Scientist: The target is 40S ribosomal protein S16: MSQGQELEQVQCFGRKKTAVAVTYCKRGRGLIKINGCPIELVEPEILRFKAFEPILLLGKSRFAGVDMRIRVKGGGHTSQIYAIRQSIAKALVAFYQKYVDEQSKKEIKDILVRYDRTLLVADPRRCEPKKFGGRGARARFQKSYR

The starting minibinder is: MPTLEELMKALDEFMKENGDGSSKKSRRVIRIMDKAFRAFQKGDIDGEEDLVKLLAKMLKIAKKEQ

The predicted pose of the binder on its target:
């Protein structure tokens, strides 16, 4: 675009346990980076597929018009990947709603929800702290009770 | 032919069932998957049909090597 000053962008975040991912999505050329690294290199490798889920489901064409910069913090590797995939999905839906059209946005949202609703909303089962009964951060320090 | 969603869910289930990906089978699938993702991002795979065929092939390999 030729305006230069008015950016078509949205900011969305995903969350899993203590992990938080923030995606800054703007009109662009299909670049997706996580903490400065291309999404194709995200670790761990076994979970890389999970990070790609929104992109695989919706196709490269729907992402080709945007650039996404993702910052992720907190939690472990698994939680971070889930936070990342959620923030990507939310950001694309929000971008389409705001700068494209409602029909395209509904198509995208339907595809994502049909596959896995947690891409757009918090896990319905939620991590229930009582089920984990763990010692929390202090316990890891001593291995608690062996 | 399974849908893209069905293939993705089946592949996810395979990866979960095969632990942390340390087995030779899991590492082969991961390596093939990474090459496919790079090709997909470059545009060398240019449609959902091509992606479905690729994912189905990966899953078939994963299930046949018992």
């Amino acid at each position: 675009m030729s305006q230069g000053q008015e950016l078509e962008q949205v900011q969305c975040f995903g969350r899993k346990k203590t992990a938080v991912a923030v995606t800054y999505c703007k009109r662009g050329r299909g670049l997706i980076k996580i903490n400065g690294c291309p999404i194709e290199l995200v670790e761990p490798e076994i979970l890389r597929f999970k990070a790609f889920e929104p992109i695989l489901l919706l196709g490269k064409s729907r992402f080709a018009g945007v650039d996404m910069r993702i910052r992720v913090k907190g939690g472990g590797h698994t939680s971070q990947i889930y936070a990342i995939r959620q923030s990507i999905a939310k950001a694309l839906v929000a971008f389409y709603q705001k700068y494209v059209d409602e029909q395209s946005k509904k198509e995208i949202k339907d595809i994502l929800v049909r596959y896995d609703r947690t891409l757009l909303v918090a896990d319905p089962r939620r991590c229930e702290p009582k089920k984990f009964g763990g010692r929390g951060a202090r316990a890891r320090f001593q291995k608690s009770y062996r | 032919m399974p849908t893209l969603e069905e293939l993705m869910k089946a592949l996810d289930e395979f990866m979960k069932e095969n632990g942390d990906g340390s087995s030779k089978k899991s590492r082969r699938v991961i390596r093939i998957m990474d090459k496919a993702f790079r090709a997909f991002q470059k545009g060398d795979i240019d449609g959902e049909e091509d992606l479905v065929k690729l994912l189905a092939k990966m899953l078939k390999i994963a299930k046949k090597e018992q």

All structures and binding effects discussed here are computed predictions, not experimental measurements.

What happens if the binder's second helix takes Ile30 to Arg and Phe40 to Val?

Colleague: The modelled interface deteriorates. Ile30 originally rests against target Glu45 and Ile46, while Phe40 covers target Ile55, Leu56, Gly59 and Lys60. Valine may be too short to span that patch, but the design has no reliable placement, and either mutation could be responsible. The starting binder remains our reference, the best design so far.

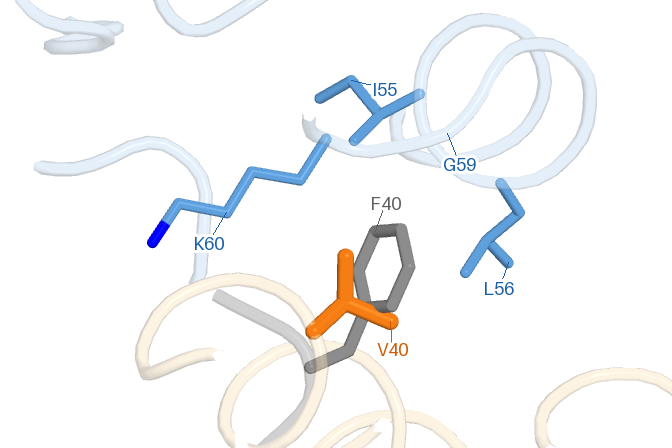
Phe40 to Val, with the old side chain in gray, the new one in orange, and target Ile55, Leu56, Gly59 and Lys60 in blue. Throughout, dashed lines are the polar contacts of just the one model drawn; the discussion ignores those that don't recur across predictions.

Scientist: And Ile30 to Ala with Phe40 to Tyr?

Colleague: Predicted affinity falls, so neither is kept. The binding geometry is again uncertain. Alanine removes most of the side chain that meets target Ile46, and tyrosine adds a hydroxyl near a largely nonpolar patch; both are plausible costs.

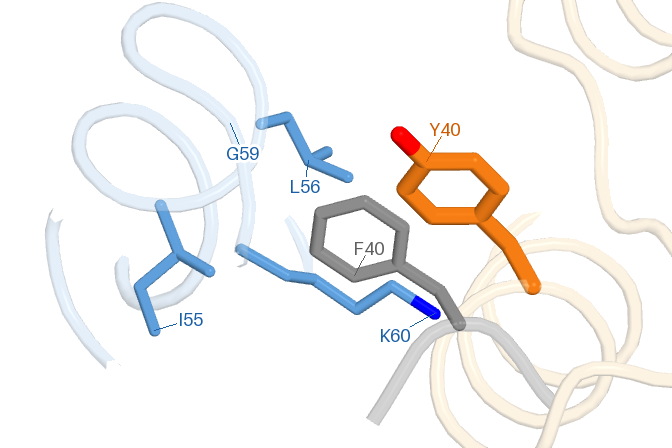
Phe40 to Tyr beside target Ile55, Leu56, Gly59 and Lys60.

Scientist: What about Leu4 to Tyr in the first helix, with Phe40 to Glu?

Colleague: The modelled interaction gets much weaker, and the reference stands. Leu4 only grazes target Leu56 and Leu57, whereas Phe40 is well engaged. Putting a carboxylate against target Ile55 and Leu56 is probably costly, though there is no dependable structure to confirm it.

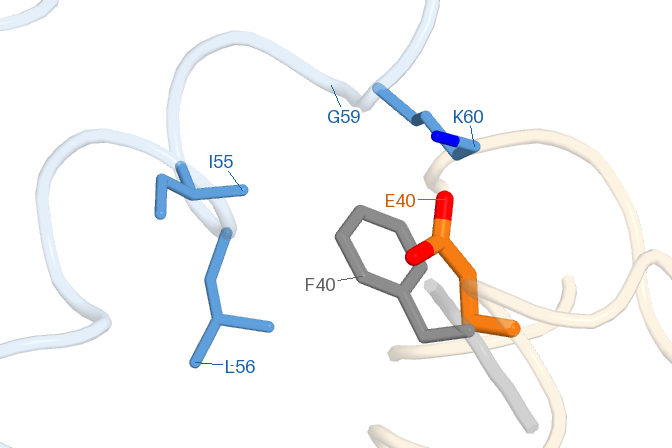
Phe40 to Glu, overlaid on the earlier pose, with target Ile55, Leu56, Gly59 and Lys60.

Scientist: How do Asp34 to Asn and Phe37 to Leu fare, both in the second helix?

Colleague: The modelled interface improves, making this the reference. Asp34 forms a salt bridge with target Arg48 but sits near the like-charged target Glu45. Neutral Asn34 gives up the bridge, escapes the repulsion and still lies against Arg48. Leu37 keeps target Phe52 and Leu56, exchanging contact with target Phe49 for Arg48. Charge relief or a better fit may outweigh the losses elsewhere, including binder Gln41's hydrogen bond to target Glu40.

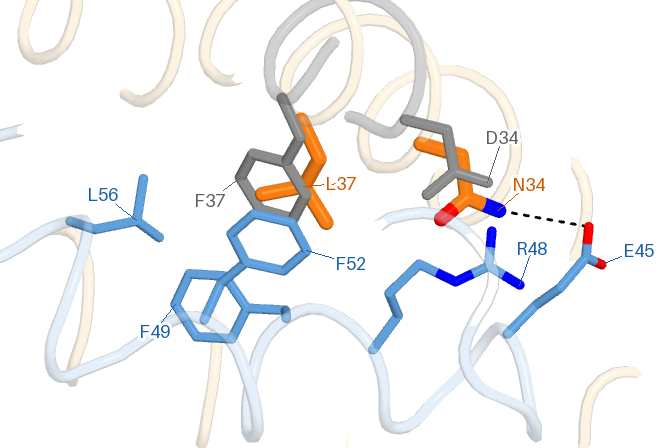
Phe37 to Leu and Asp34 to Asn among target Glu45, Arg48, Phe49, Phe52 and Leu56.

Scientist: Suppose we add Lys16 to Thr in the first helix and Leu37 to His.

Colleague: Predicted affinity falls sharply, and both are dropped. Lys16 merely brushes target Tyr82, so suspicion falls on polar histidine replacing leucine against target Phe52 and Leu56. That remains an inference, since the binder cannot be placed with confidence.

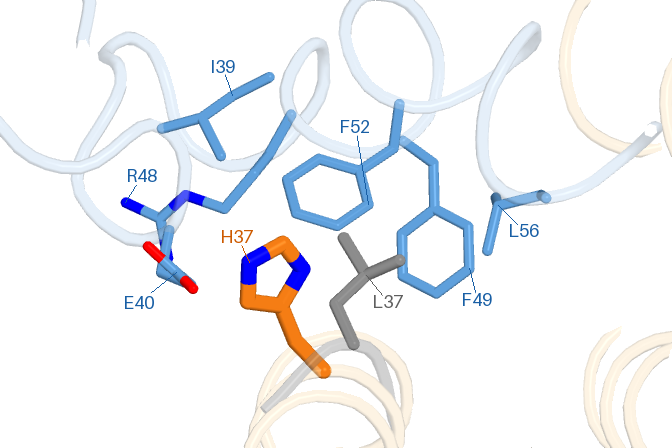
Leu37 to His near target Arg48, Phe49, Phe52 and Leu56.

Scientist: What does Leu37 to Phe do alongside Phe40 to Met?

Colleague: The predicted effect is about neutral, leaving the reference in place. Phe37 regains target Phe49, while Met40 holds target Ile55 and Leu56 but loses Phe52 and Lys60. Both replacements are hydrophobic, which may explain the tolerance, although a gain could be masking a loss.

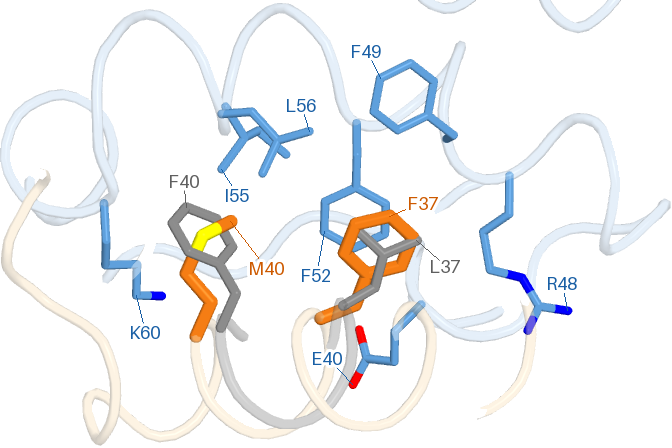
Leu37 to Phe and Phe40 to Met with target Phe49, Phe52, Ile55, Leu56 and Lys60.

Scientist: Take Met8 to Lys and Leu11 to Tyr in the first helix, with Met33 to Gln and Leu37 to Phe in the second.

Colleague: Predicted affinity is essentially unchanged, so we keep the reference. The binder shifts. Met8 touches target Phe49, Glu53, Leu56, Leu57 and Tyr115; Lys8 retains only Tyr115, hydrogen bonding to its backbone. Phe37 lacks leucine's contact with target Leu56. In possible compensation, Tyr11 adds target Lys50, and Gln33 hydrogen bonds to the target backbone at Glu45 and Phe49.

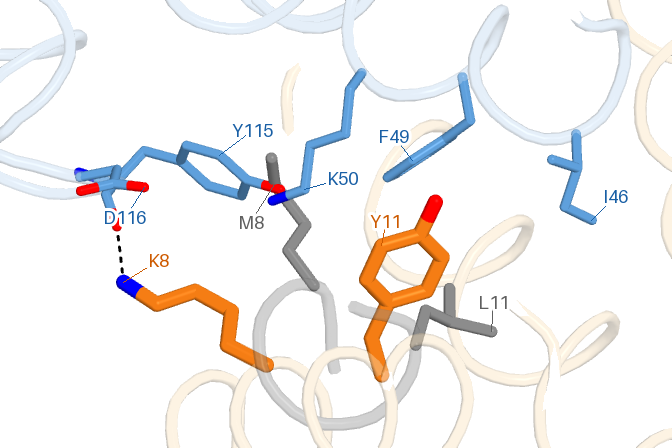
Met8 to Lys and Leu11 to Tyr, with the old binder overlaid on the new pose, near target Phe49, Lys50 and Tyr115.

Scientist: And Asp12 to Asn in the first helix, paired with Leu37 to Asp?

Colleague: The modelled interface deteriorates badly, and the pair is discarded. No trustworthy pose emerges. Asparagine cannot keep Asp12's salt bridge to target Lys50, and aspartate offers a short, charged group where leucine meets target Phe52 and Leu56. Stripping water from that charge would probably be expensive.

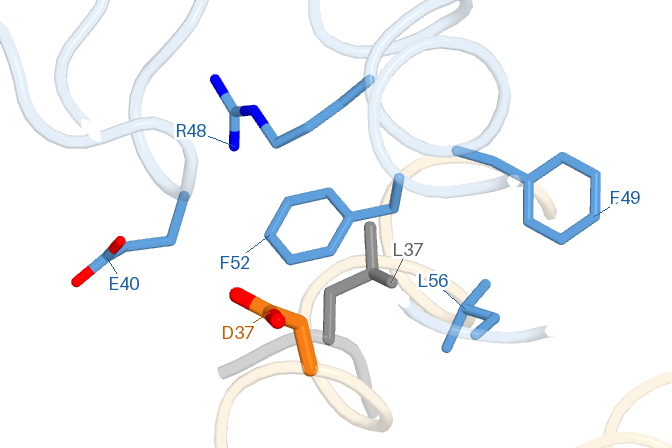
Leu37 to Asp, overlaid on the earlier pose, with target Arg48, Phe52 and Leu56.

Scientist: Within the first helix, what comes of Lys9 to Tyr and Asp12 to Glu?

Colleague: The predicted effect is strongly negative, so the reference holds. Tyr9 still touches target Tyr115 but loses lysine's hydrogen bond to its backbone. Glu12 preserves both the attraction to target Lys50 and the repulsion from target Glu53. Binder Glu5 and Phe40 also lose some packing, yet these changes only partly explain so large a drop.

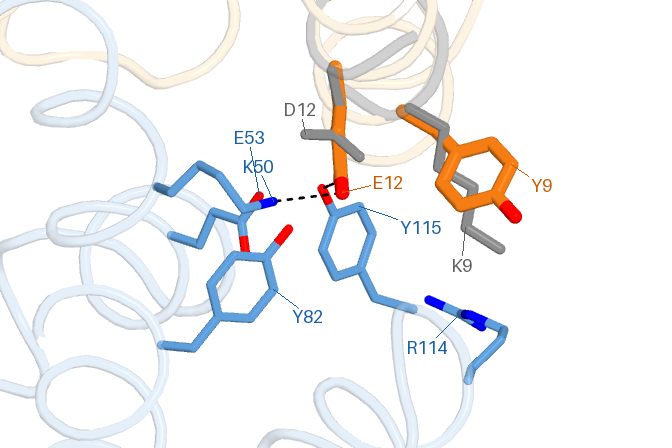
Asp12 to Glu and Lys9 to Tyr beside target Lys50, Glu53, Arg114 and Tyr115.

Scientist: Consider Asp12 to Ser, Met15 to Phe and Gly19 to Ala in the first helix, plus Gln41 to Met in the second.

Colleague: Predicted affinity rises, and all four enter the reference. Ser12 trades the salt bridge for hydrogen bonds to both target Lys50 and Glu53; a neutral hydroxyl can suit opposite charges. Phe15 adds target Phe49 to the existing Ile46 contact, while Ala19, like glycine, only skims Ile46. Met41 keeps the backbone hydrogen bond to target Lys60 and now nestles against target Glu40, Phe52 and Lys60. No single mutation can be given the credit.

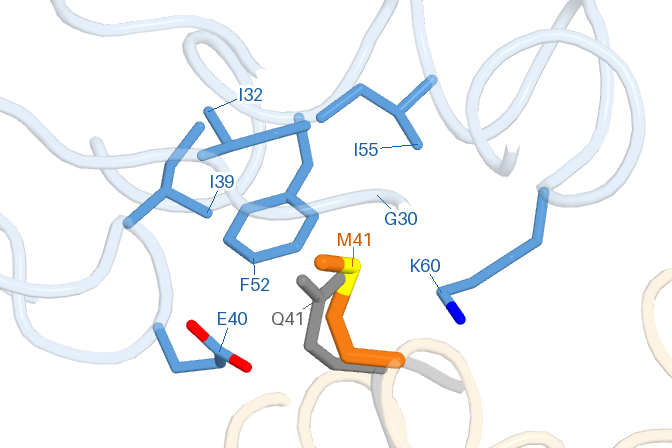
Gln41 to Met among target Glu40, Phe52, Ile55 and Lys60.

Scientist: What follows from Asn18 to Trp in the first helix and Ile30 to Asn?

Colleague: The modelled interaction gets stronger, and this design becomes the reference. Asn18 hardly reaches target Ile46, but tryptophan's broad ring lies against it. Asn30 gives up isoleucine's contact there and hydrogen bonds to target Glu45. The pair may work by giving each target loop residue a suitable partner. Binder Ala19 also picks up target Leu47.

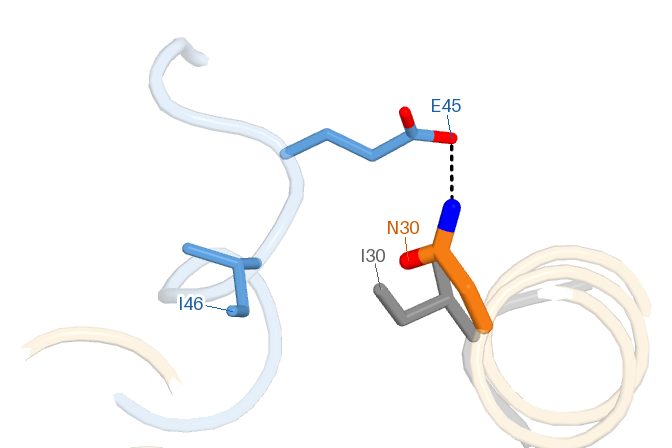
Ile30 to Asn beside target Glu45 and Ile46.

Scientist: How about Phe15 to Met with Lys16 to Tyr?

Colleague: Predicted affinity falls steeply, and neither carries forward. Met15 meets target Ile46 instead of Phe49, and Tyr16 scarcely reaches target Lys50, which Lys16 leans on. Binder Trp18 loses target Ile46 and binder Asn34 loses target Glu45, suggesting that the disturbance spreads beyond the mutated positions.

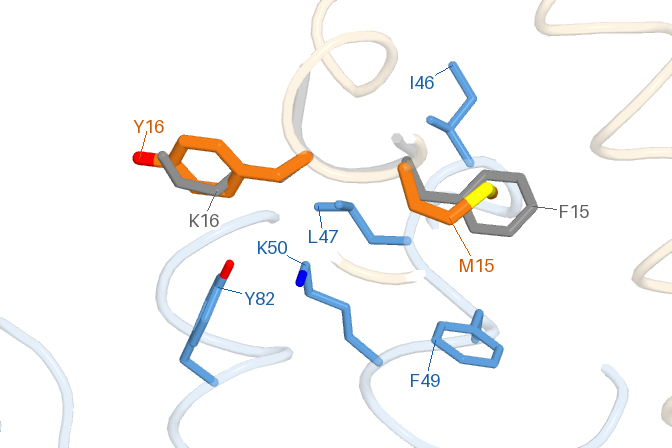
Lys16 to Tyr and Phe15 to Met near target Ile46, Phe49, Lys50 and Tyr82.

Scientist: And Lys9 to Arg with Lys16 to Asp?

Colleague: The modelled interaction stays about as strong, and the reference is retained. Arg9 adds hydrogen bonds to the target backbone at Arg114 and Tyr115. Asp16 gains a salt bridge to target Lys50 and a hydrogen bond to target Tyr82, while binder Ser12 loses a contact with target Phe49. The new polar bonds may do little more than replace bonds to water.

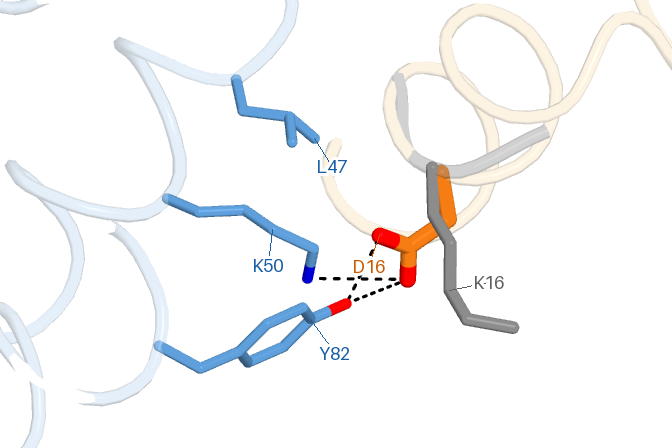
Lys16 to Asp with target Leu47, Lys50 and Tyr82.

Scientist: What about Glu5 to Met in the first helix, Lys42 to Arg in the second and Gly47 to Thr in a loop?

Colleague: The predicted effect is positive, so the reference takes all three. Glu5 at this stage only brushes target Leu57, Arg114 and Tyr115, whereas Met5 settles against the latter two. Methionine plausibly suits the aromatic ring and arginine's hydrocarbon stem. Binder positions 42 and 47 make no persistent target contact before or after, but could contribute indirectly.

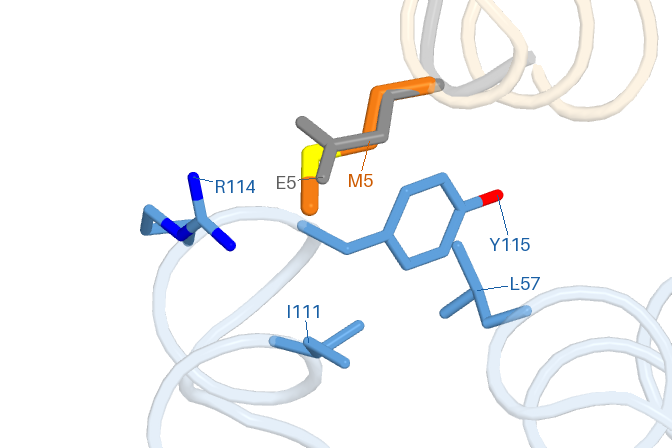
Glu5 to Met near target Leu57, Ile111, Arg114 and Tyr115.

Scientist: Suppose the mutations are Met8 to Phe, Lys16 to Tyr and Asn34 to Ser.

Colleague: The modelled interface deteriorates severely, and the reference stays. The new arrangement is uncertain. A rigid ring may not fit where flexible Met8 lies among target Phe49, Leu56, Leu57 and Tyr115, and serine may be too short for Asn34's hydrogen bonds to target Glu45 and Arg48. Lys16 has only marginal contacts to lose.

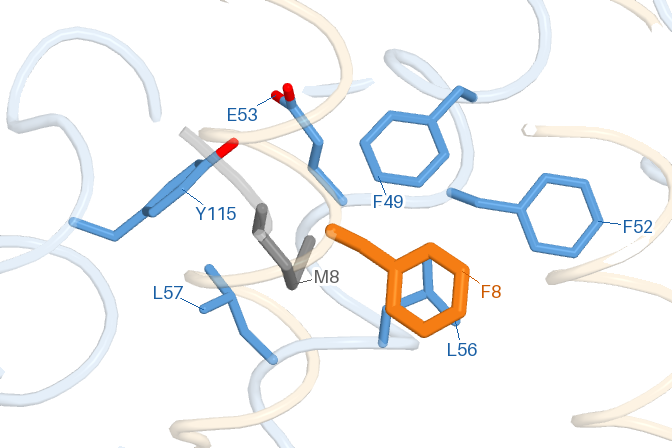
Met8 to Phe, overlaid on the earlier pose, among target Phe49, Leu56, Leu57 and Tyr115.

Scientist: How does a design with Phe15 to Met, Asn34 to Leu and Leu37 to Ser compare?

Colleague: Its modelled interaction gets far weaker, so it is set aside. Met15 keeps target Phe49, but Leu34 cannot make asparagine's hydrogen bonds, and little Ser37 retains target Phe52 while losing Arg48 and Leu56. Binder Asn30's hydrogen bond to target Glu45 also disappears. The second helix's polar and nonpolar losses probably both count.

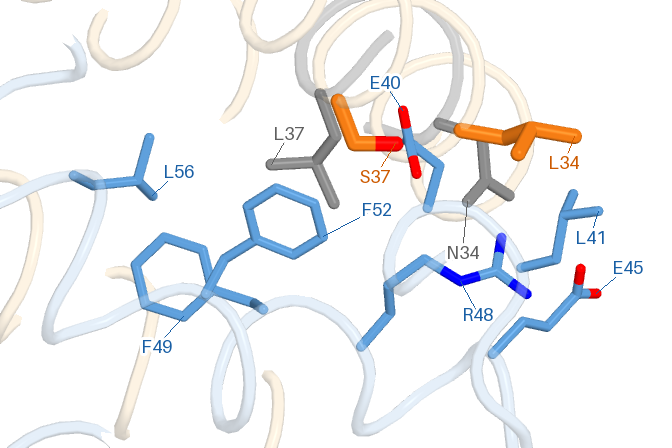
Leu37 to Ser and Asn34 to Leu with target Glu45, Arg48, Phe52 and Leu56.

Scientist: What of Met8 to Gln, Lys9 to Arg, Trp18 to Asn and Leu37 to Met?

Colleague: Predicted affinity falls a long way, and none is adopted. Gln8 and Arg9 hydrogen bond to the target backbone, but glutamine brings a polar amide into mostly hydrophobic surroundings. Asn18 nearly lets go of target Ile46, binder Ala19 loses target Ile46 and Leu47, and Met37 loses target Arg48. The added bonds apparently cannot repay those costs.

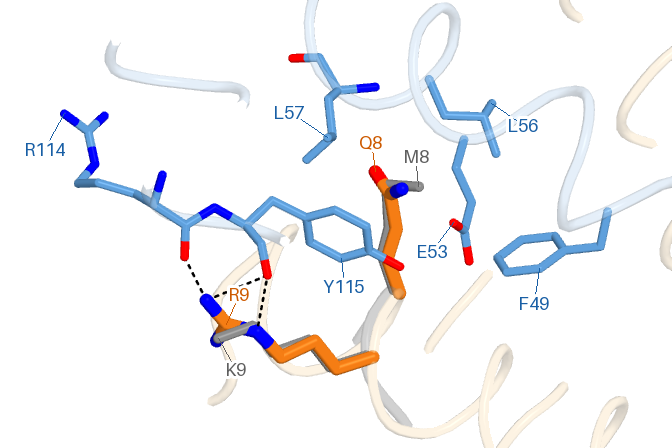
Met8 to Gln and Lys9 to Arg near target Phe49, Leu57, Arg114 and Tyr115.

Scientist: Take Leu37 to Glu, Phe40 to His and Met41 to Phe, with Leu51 to Ala in the third helix.

Colleague: The predicted effect is heavily negative, leaving the reference unchanged. Together, the replaced residues cover target Phe52, Ile55 and Leu56. Adding charge and polarity there while shortening Leu51 probably spoils that cover, but no reliable pose shows which mutation matters.

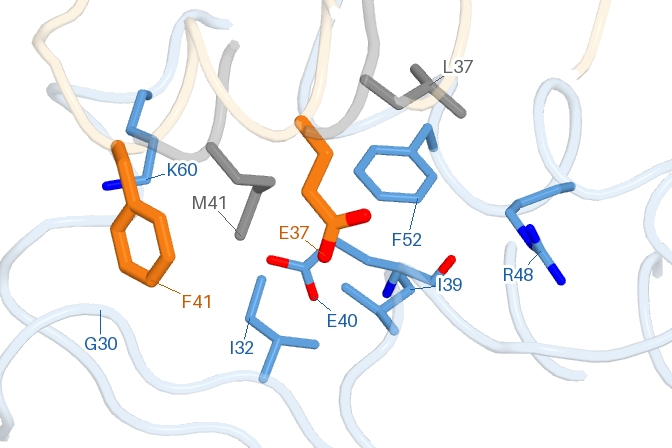
Leu37 to Glu and Met41 to Phe, overlaid on the earlier pose, with target Glu40, Arg48, Phe52 and Lys60.

Scientist: And Met5 to Phe, Met8 to His, Lys9 to Tyr and Met33 to Trp?

Colleague: The modelled interface deteriorates greatly, and these are rejected. Binder Met5, Met8 and Lys9 gather around target Tyr115, while binder Met33 meets target Arg48 and Phe49. Replacing flexible chains with rings may crowd these sites, though the complex is too uncertain to tell.

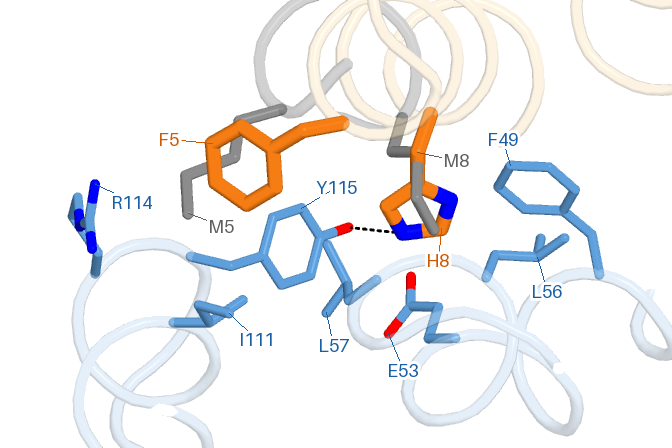
Met8 to His and Met5 to Phe near target Phe49, Leu57, Arg114 and Tyr115.

Scientist: Which design comes out best overall?

Colleague: The reference carrying Glu5 to Met, Asp12 to Ser, Met15 to Phe, Asn18 to Trp, Gly19 to Ala, Ile30 to Asn, Asp34 to Asn, Phe37 to Leu, Gln41 to Met, Lys42 to Arg and Gly47 to Thr. Its interface is confidently modelled and greatly improved over the start.

Its sequence is: MPTLMELMKALSEFFKEWADGSSKKSRRVNRIMNKALRAFMRGDIDTEEDLVKLLAKMLKIAKKEQ

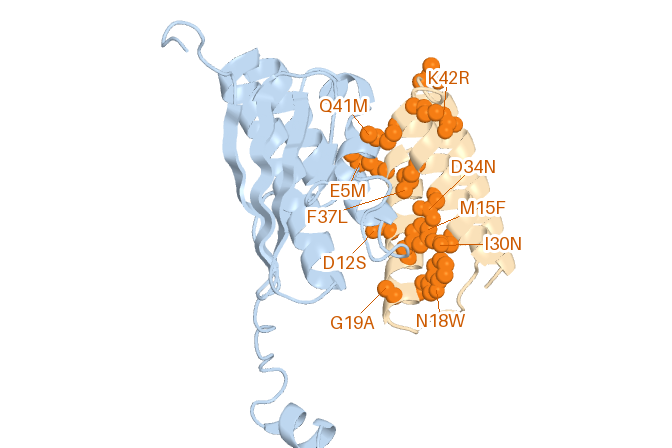
The final complex, with the target in pale blue, the binder in pale orange and side chains that differ from the start as orange spheres.

Scientist: So what does this target want from a binder?

Colleague: The predictions favor hydrophobic cover over target Phe49, Phe52, Ile55, Leu56 and Leu57. The binder supplies it through Met8, Leu11 and Phe15 on the first helix, Met33, Leu37, Phe40 and Met41 on the second, and Leu51 on the third. Binder Met5 extends it to target Tyr115, and binder Trp18 and Ala19 to the target's Ile46 and Leu47 loop.

Where the target presents opposite charges together, they favor neutral hydrogen bonding groups: binder Ser12 for target Lys50 and Glu53, and binder Asn34 for target Glu45 and Arg48, with binder Asn30 also serving Glu45.

They disfavor designs with polar or charged residues at binder position 37, glutamate, histidine, valine or tyrosine at 40, or rings at 8 and 9. Because the mutations come in groups, these preferences are inferences. Extra hydrogen bonds and salt bridges bring no dependable predicted gain, so add them only where the hydrophobic packing survives.